# Side-chain swaps in a nanobody designed against an IS110 family transposase

Target, from an IS110 family transposase of Pseudomonas sp. FP603: MFSCAGIDVSKDSLEVWINSQGIGASFPNSASGFPVLIDWLKGFEVTRVLLEATGGYERGPMKVLQRGGFDVLRINPRRKILPRQWVIALKQTR

Starting nanobody (VHH): QVQLQESGGGLVQAGESLRLSCAASGGTSSIKSMGWFRQAPGKEREFVASILLDLGVIYAMDFVKGRFTISRDNSKNTLYLQMNSLKPEDTAVYYCAARGTSSSSPRSDEFDYWGQGTQVTVSS

Folding the sequences together gives this model.
Amino acid sequence: MFSCAGIDVSKDSLEVWINSQGIGASFPNSASGFPVLIDWLKGFEVTRVLLEATGGYERGPMKVLQRGGFDVLRINPRRKILPRQWVIALKQTR
Amino acid sequence: QVQLQESGGGLVQAGESLRLSCAASGGTSSIKSMGWFRQAPGKEREFVASILLDLGVIYAMDFVKGRFTISRDNSKNTLYLQMNSLKPEDTAVYYCAARGTSSSSPRSDEFDYWGQGTQVTVSS
């Protein structure tokens, strides 16, 4: 079964939701967070990633996800795929 | 041996807030992940959220949508769950749990250490 993930991109964090699993995650928007995000997505056999982003903060994660073999699409919030009302938000302590 | 102690539970009205705390002690350097589970009467224990202590990666169930916030202090020995806009269906015993791996699994059998639980009761 193939899954799609939605990502809400911020300056410091990536808020990720997998539509088939009812579970979300928050990763640092940084070089240290990207490998953990990729491994997590691959664990659910995610093939397509839909990004909602502002301010150019999506450039780093988008490049890394594309290089990781994901089909990456930048989307408008009106499509209602991205997780917007979850989530336990964690303020990074560093 | 790692020990976990929850506090902050109680009886509240629907719409109110509670903050749960979990203090970790004993061999805490071996803990890589901490999280919260809950168990309502007659139901199975349910994953709520967890955090990887080194990177701050959070895993959370969608059903808590913006109402619950997991966090920790800088020492990483105390875990919090801020619960806002509480509903009667949030009534449960809330458990703190920890494990020595960086697993993202929400399965309760993959957590090694457990607190005694703290009761949260939300009346309508």

The site centred on a target strand running from Gly22 to Pro28, with helical residues including Val36 and Trp40 nearby. In the starting model, nanobody Ile58, Ala60 and Asp62 formed backbone hydrogen bonds with target Ser26, Gly24 and Gly22, respectively. The nanobody's CDR2 loop and adjoining framework supplied most contacts, some reaching the target's C-terminal segment.

All structures were modelled, and every statement about binding rests on a computed assessment of the interface, not on an experiment. Each design made one swap in the incumbent, the best design up to that point, and was compared with it. Residues are numbered sequentially along each chain, without an antibody numbering scheme.

## 1. Tyr59Arg

Nanobody Tyr59, in CDR2, lay against target Ala25, Phe27 and Trp40. With arginine there, predicted binding was far weaker, and the starting design remained the incumbent. The complex could not be modelled reliably. This patch is nonpolar and probably offered little compensation for burying a positive charge.

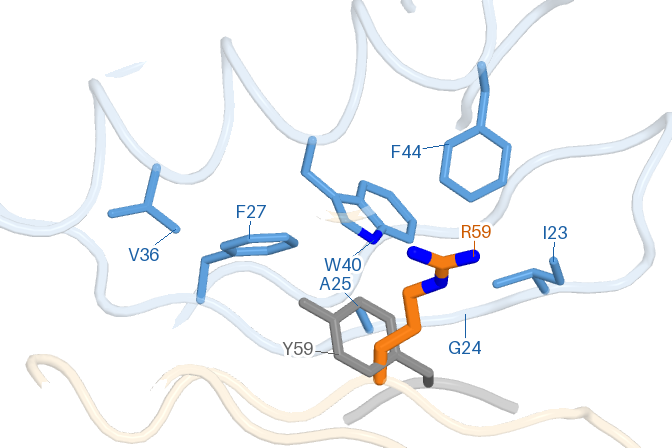
Tyr59Arg near target Ala25, Phe27 and Trp40, with the old side chain in gray, the new one in orange and target residues in blue. Here and below, any dashes link polar atoms that lie close in one sampled model; the text goes by what most predictions agree on, which may be fewer bonds.

## 2. Leu52Phe

Leu52, also in the nanobody's CDR2, only grazed target Val36. The phenylalanine design was predicted to bind much more weakly and was set aside. It had no dependable binding arrangement. A rigid ring may have fitted poorly where leucine sat, although so faint a contact did not explain the size of the loss.

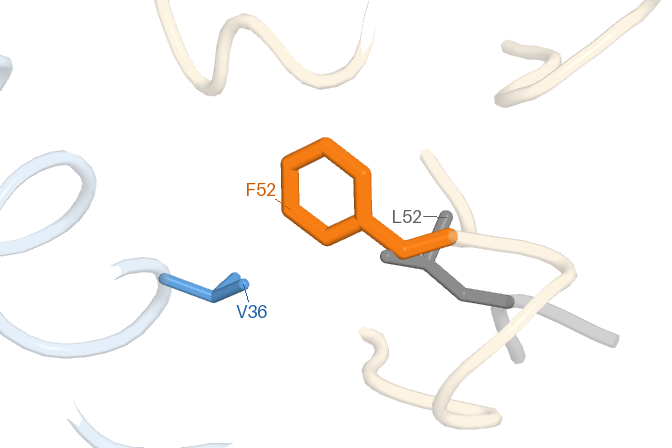
Leu52Phe beside target Val36.

## 3. Leu52Ile

This swap replaced the same leucine, at the edge of target Val36, with its isomer. It was predicted to be severely damaging, and the nanobody's placement became uncertain. Isoleucine matches leucine in size and hydrophobicity but branches closer to the backbone, so shape was the likelier issue, perhaps within the nanobody itself.

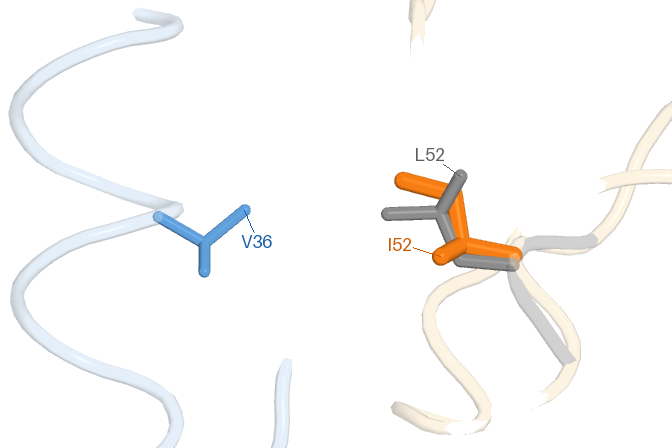
Leu52Ile beside target Val36, with the variant laid onto the incumbent's pose.

## 4. Ile58Tyr

Nanobody Ile58, in CDR2, hydrogen-bonded through its backbone to target Ser26, while its side chain rested on Ala89 and Leu90. Tyrosine brought a large predicted loss. No trustworthy complex emerged. The ring may have been hard to accommodate between the paired strand and the target's C-terminal segment.

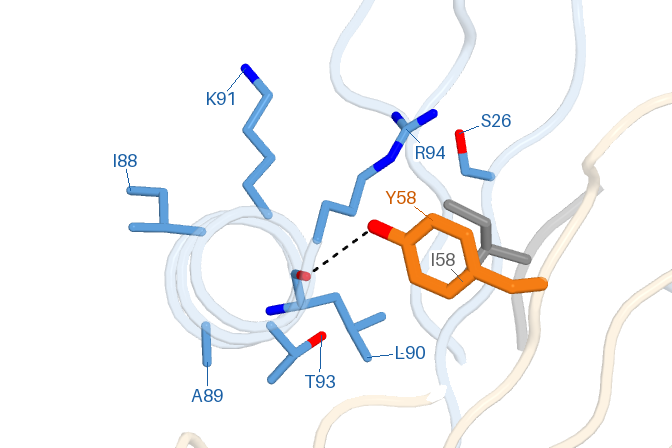
Ile58Tyr with target Ser26, Ile88, Ala89 and Leu90 among the surrounding residues.

## 5. Ile58Arg

Arginine was next placed at nanobody position 58, in place of the isoleucine that linked target Ser26 with Ala89 and Leu90. The design was predicted to bind more weakly, so Ile58 stayed.

Arg58 kept the backbone bond to Ser26, added another hydrogen bond to it and lay against it, but no longer engaged Ala89 or Leu90. The pose shifted, and nanobody Lys65 lost its contacts with target Gln85 and Trp86. The new polar interaction apparently did not repay the lost packing.

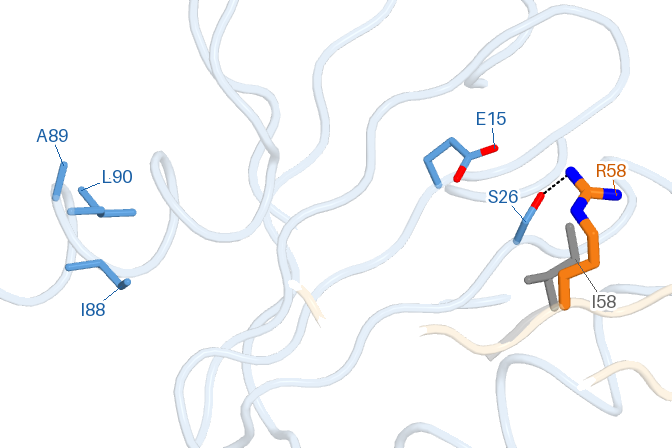
Ile58Arg near target Glu15, Ser26, Ile88, Ala89 and Leu90.

## 6. Val57Ile

Val57, in the nanobody's CDR2, sat against target Phe27. Lengthening it to isoleucine made predicted binding much weaker. The model did not settle on a credible complex. Since both residues are nonpolar and beta-branched, the result suggested little room for an extra carbon beside the paired strand.

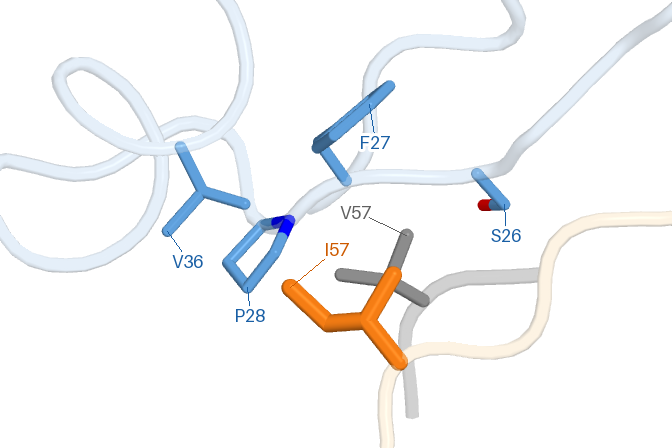
Val57Ile near target Ser26, Phe27, Pro28 and Val36.

## 7. Gly56Met

Nanobody Gly56, in CDR2, made only marginal contact with target Ser26 and Leu90. Methionine gave a predicted loss and was not kept. Met56 still brushed Ser26 but no longer Leu90, so the long side chain gained no useful packing. It may also have restricted a backbone conformation that glycine adopts easily.

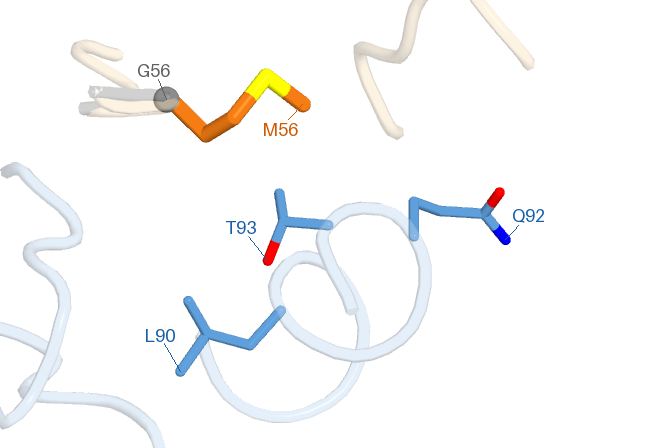
Gly56Met near target Leu90, Gln92 and Thr93.

## 8. Ile58Leu

Here leucine replaced nanobody Ile58, the residue bonded to target Ser26 and resting on Ala89 and Leu90. Predicted binding fell sharply, and no reliable pose was found. Hydrophobicity alone was evidently insufficient. Tyrosine, arginine and leucine all lack isoleucine's beta branch, which favors an extended backbone and may have supported the strand pairing. Why arginine cost less than leucine remained unclear.

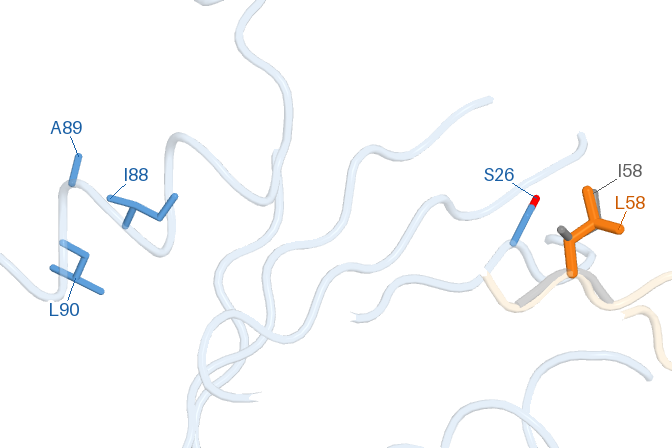
Ile58Leu near target Ser26, Ile88, Ala89 and Leu90.

## 9. Pro106Gly

Pro106, in the nanobody's CDR3 loop, leaned on target Ile23. The swap to glycine was predicted to be highly damaging, and it left the binding mode unresolved. Glycine removes both a nonpolar ring and a constraint on the backbone. Either loss could have mattered, and this design did not separate them.

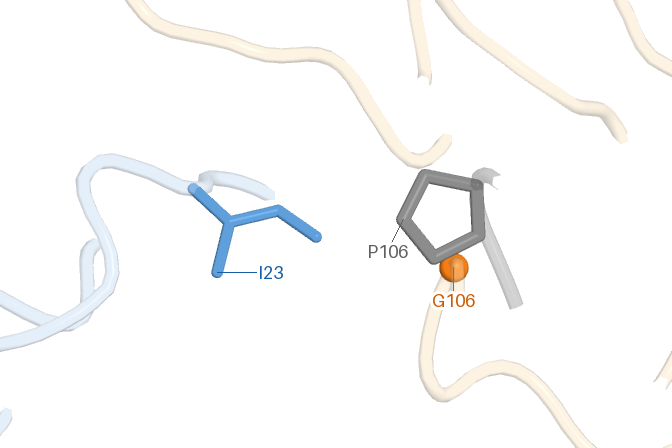
Pro106Gly beside target Ile23.

## 10. Leu52Val

Nanobody Leu52, in glancing contact with target Val36, was shortened to valine. This design was predicted to bind far more weakly and yielded no convincing complex. Larger, equal-sized and smaller nonpolar replacements had now all fared badly. Leucine's particular shape may have helped to organize CDR2, a role that its target contact would not reveal.

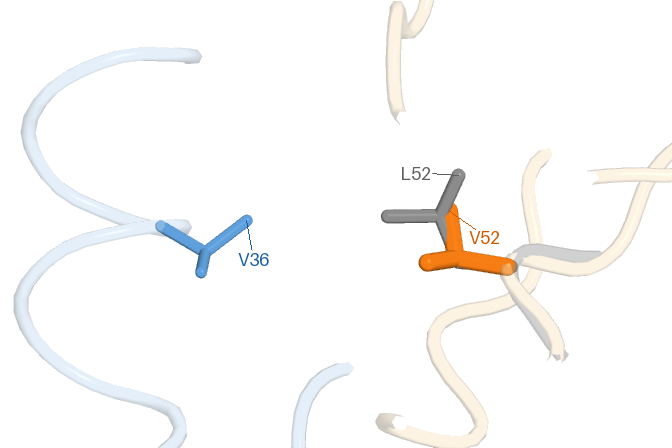
Leu52Val beside target Val36.

## 11. Tyr59Phe

This swap removed only the hydroxyl from nanobody Tyr59, whose side chain met target Ala25, Phe27 and Trp40. The result was a large predicted loss, with no dependable placement of the nanobody. The contacts did not explain it, since no hydrogen bond from that hydroxyl to the target had been identified. Keeping an aromatic ring was not enough to preserve the modelled interface.

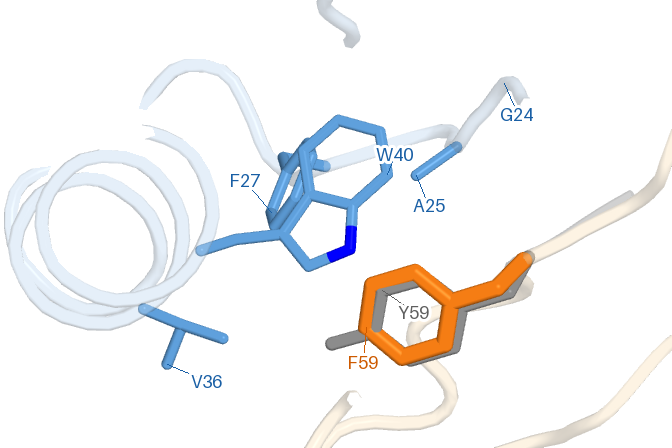
Tyr59Phe near target Gly24, Ala25, Phe27, Val36 and Trp40.

## 12. Tyr59Asp

Aspartate replaced nanobody Tyr59 over the same patch of target Ala25, Phe27 and Trp40. Predicted binding was much weaker, and the geometry of the complex was uncertain. A carboxylate is costly to remove from water without a polar partner. Together with the arginine result, this suggested that the patch disfavored charge of either sign.

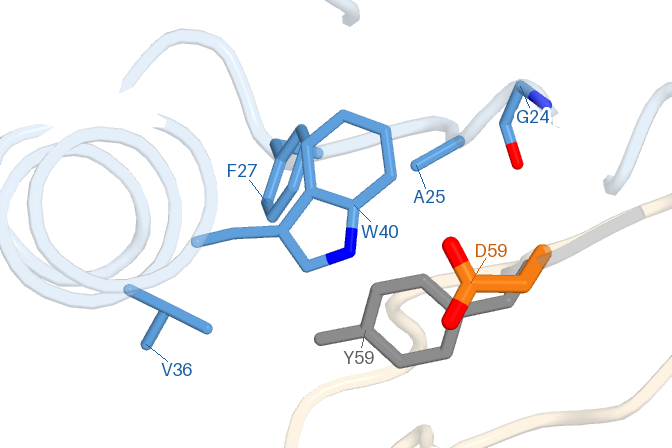
Tyr59Asp near target Ala25, Phe27 and Trp40, with the variant laid onto the incumbent's pose.

## 13. Ser104Asn

Nanobody Ser104, in CDR3, lightly touched target Trp40. Asparagine was predicted to be very damaging, and the starting design was again retained. The variant could not be positioned with confidence. The larger amide may have crowded Trp40 or altered the loop, but the slight original contact offered no firm explanation.

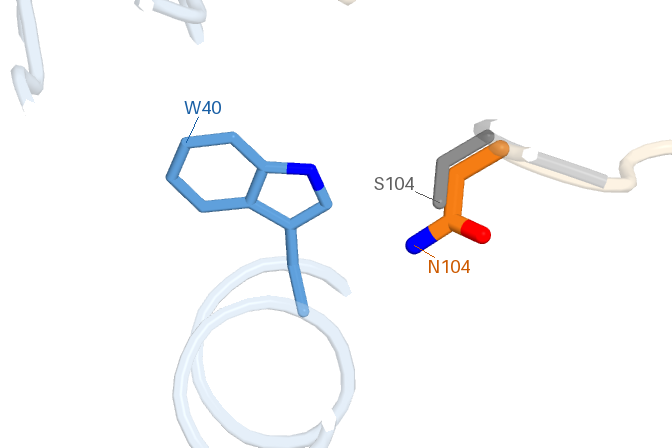
Ser104Asn beside target Trp40.

## 14. Tyr59Val

Valine was substituted for nanobody Tyr59, removing the ring that met target Ala25, Phe27 and Trp40. The design was predicted to bind more tightly and became the incumbent.

Val59 kept Ala25 and Trp40, gave up Phe27 and gained Ile23. Elsewhere, nanobody Leu52 settled against target Val36, Leu55 met Ser32, and the Ser104 backbone formed a hydrogen bond to Trp40, while Lys65 lost contact with Gln85. A compact, nonpolar, beta-branched residue probably suited the strand and let the neighbouring loops approach more closely. Arginine, aspartate and phenylalanine each lacked that combination, although tyrosine's advantage over phenylalanine remained unexplained.

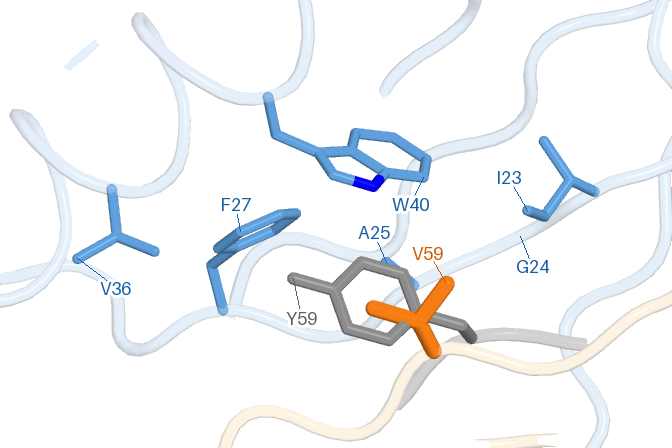
Tyr59Val near target Ile23, Ala25, Phe27, Val36 and Trp40.

## 15. Ser105Met

In the incumbent carrying Val59, CDR3 residue Ser105 only skimmed target Trp40. Methionine produced a predicted gain, and the design with both swaps became the incumbent.

Met105 lay against Trp40, Gly43 and Phe44 on the target helix. Glycine's lack of a side chain leaves space beside these aromatic residues, and the flexible, nonpolar methionine probably covered a surface that serine was too short and polar to use.

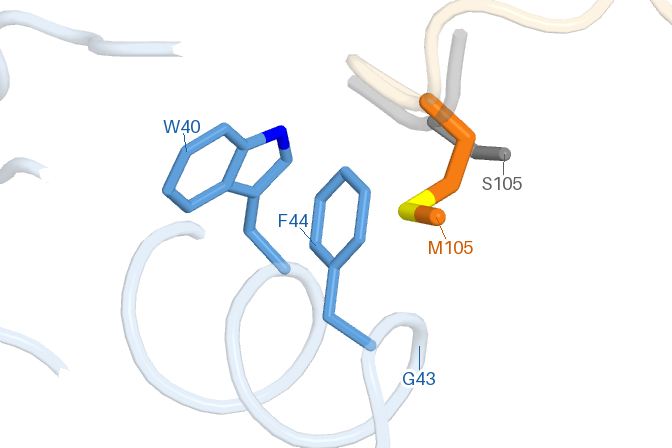
Ser105Met near target Trp40, Gly43 and Phe44.

## 16. Leu55Gly

Nanobody Leu55, in CDR2, rested on target Ser32 in the incumbent carrying Val59 and Met105. With glycine, predicted binding was far weaker, and leucine was retained. Gly55 had no persistent target contact, and the nanobody adopted a different pose. Removing the side chain and loosening the backbone may both have unsettled this edge of the interface.

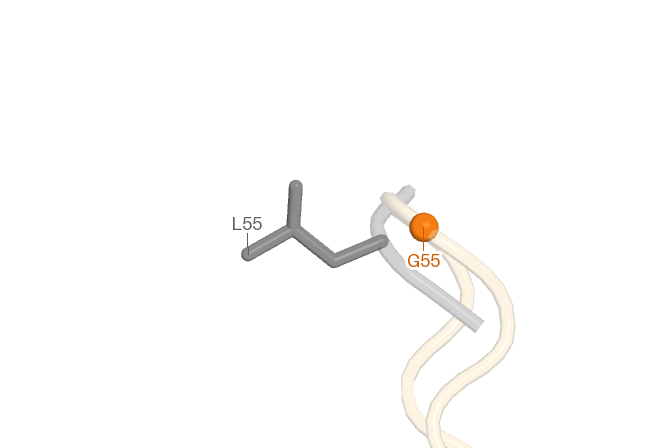
Leu55Gly in superimposed models, with no target residue close enough to be drawn.

## The final design

The best design overall was design 15, which carried Tyr59Val and Ser105Met: QVQLQESGGGLVQAGESLRLSCAASGGTSSIKSMGWFRQAPGKEREFVASILLDLGVIVAMDFVKGRFTISRDNSKNTLYLQMNSLKPEDTAVYYCAARGTSSSMPRSDEFDYWGQGTQVTVSS

It was predicted to bind far more tightly than the starting nanobody, and its interface was modelled with confidence.

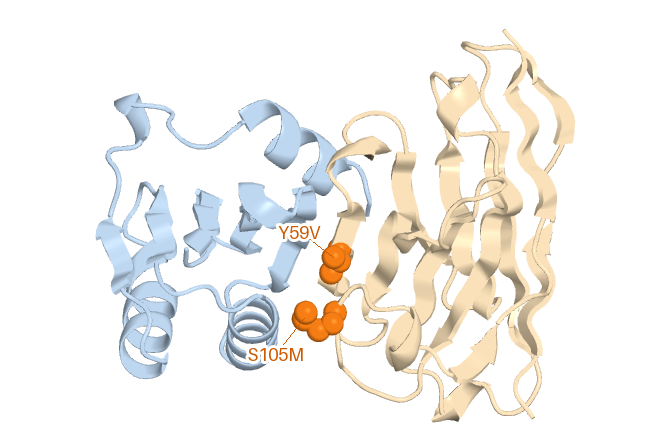
The final complex, with the target in pale blue, the nanobody in pale orange and the side chains at positions 59 and 105 as orange spheres.

## What the predictions favored at this site

The predictions favored a binder that paired with the target strand and covered the nonpolar surface beside it. In the final model, the backbones of nanobody Ile58, Ala60 and Asp62 bonded to target Ser26, Gly24 and Gly22. Nanobody Phe47 and Met61 met target Ile23, and Lys65 met Gln85 and Trp86, although these framework positions were never varied.

Along the strand, the preferred nanobody side chains were nonpolar and beta-branched: valine at 57 against target Phe27, isoleucine at 58, and valine at 59 against Ile23, Ala25 and Trp40. In CDR3, the predictions favored a long, flexible, nonpolar residue at 105 over target Trp40, Gly43 and Phe44. It was flanked by a small serine at 104 and by proline at 106, which met Ile23 and Phe44. Leucines at 52 and 55 held the edge at target Val36 and Ser32.

The predictions disfavored charge or phenylalanine at nanobody position 59, arginine or tyrosine at 58, added bulk at 56, 57 or 104, and glycine at 55 or 106. Chemical similarity offered little protection, as Leu52Ile, Leu52Val, Val57Ile and Ile58Leu each brought a large predicted loss.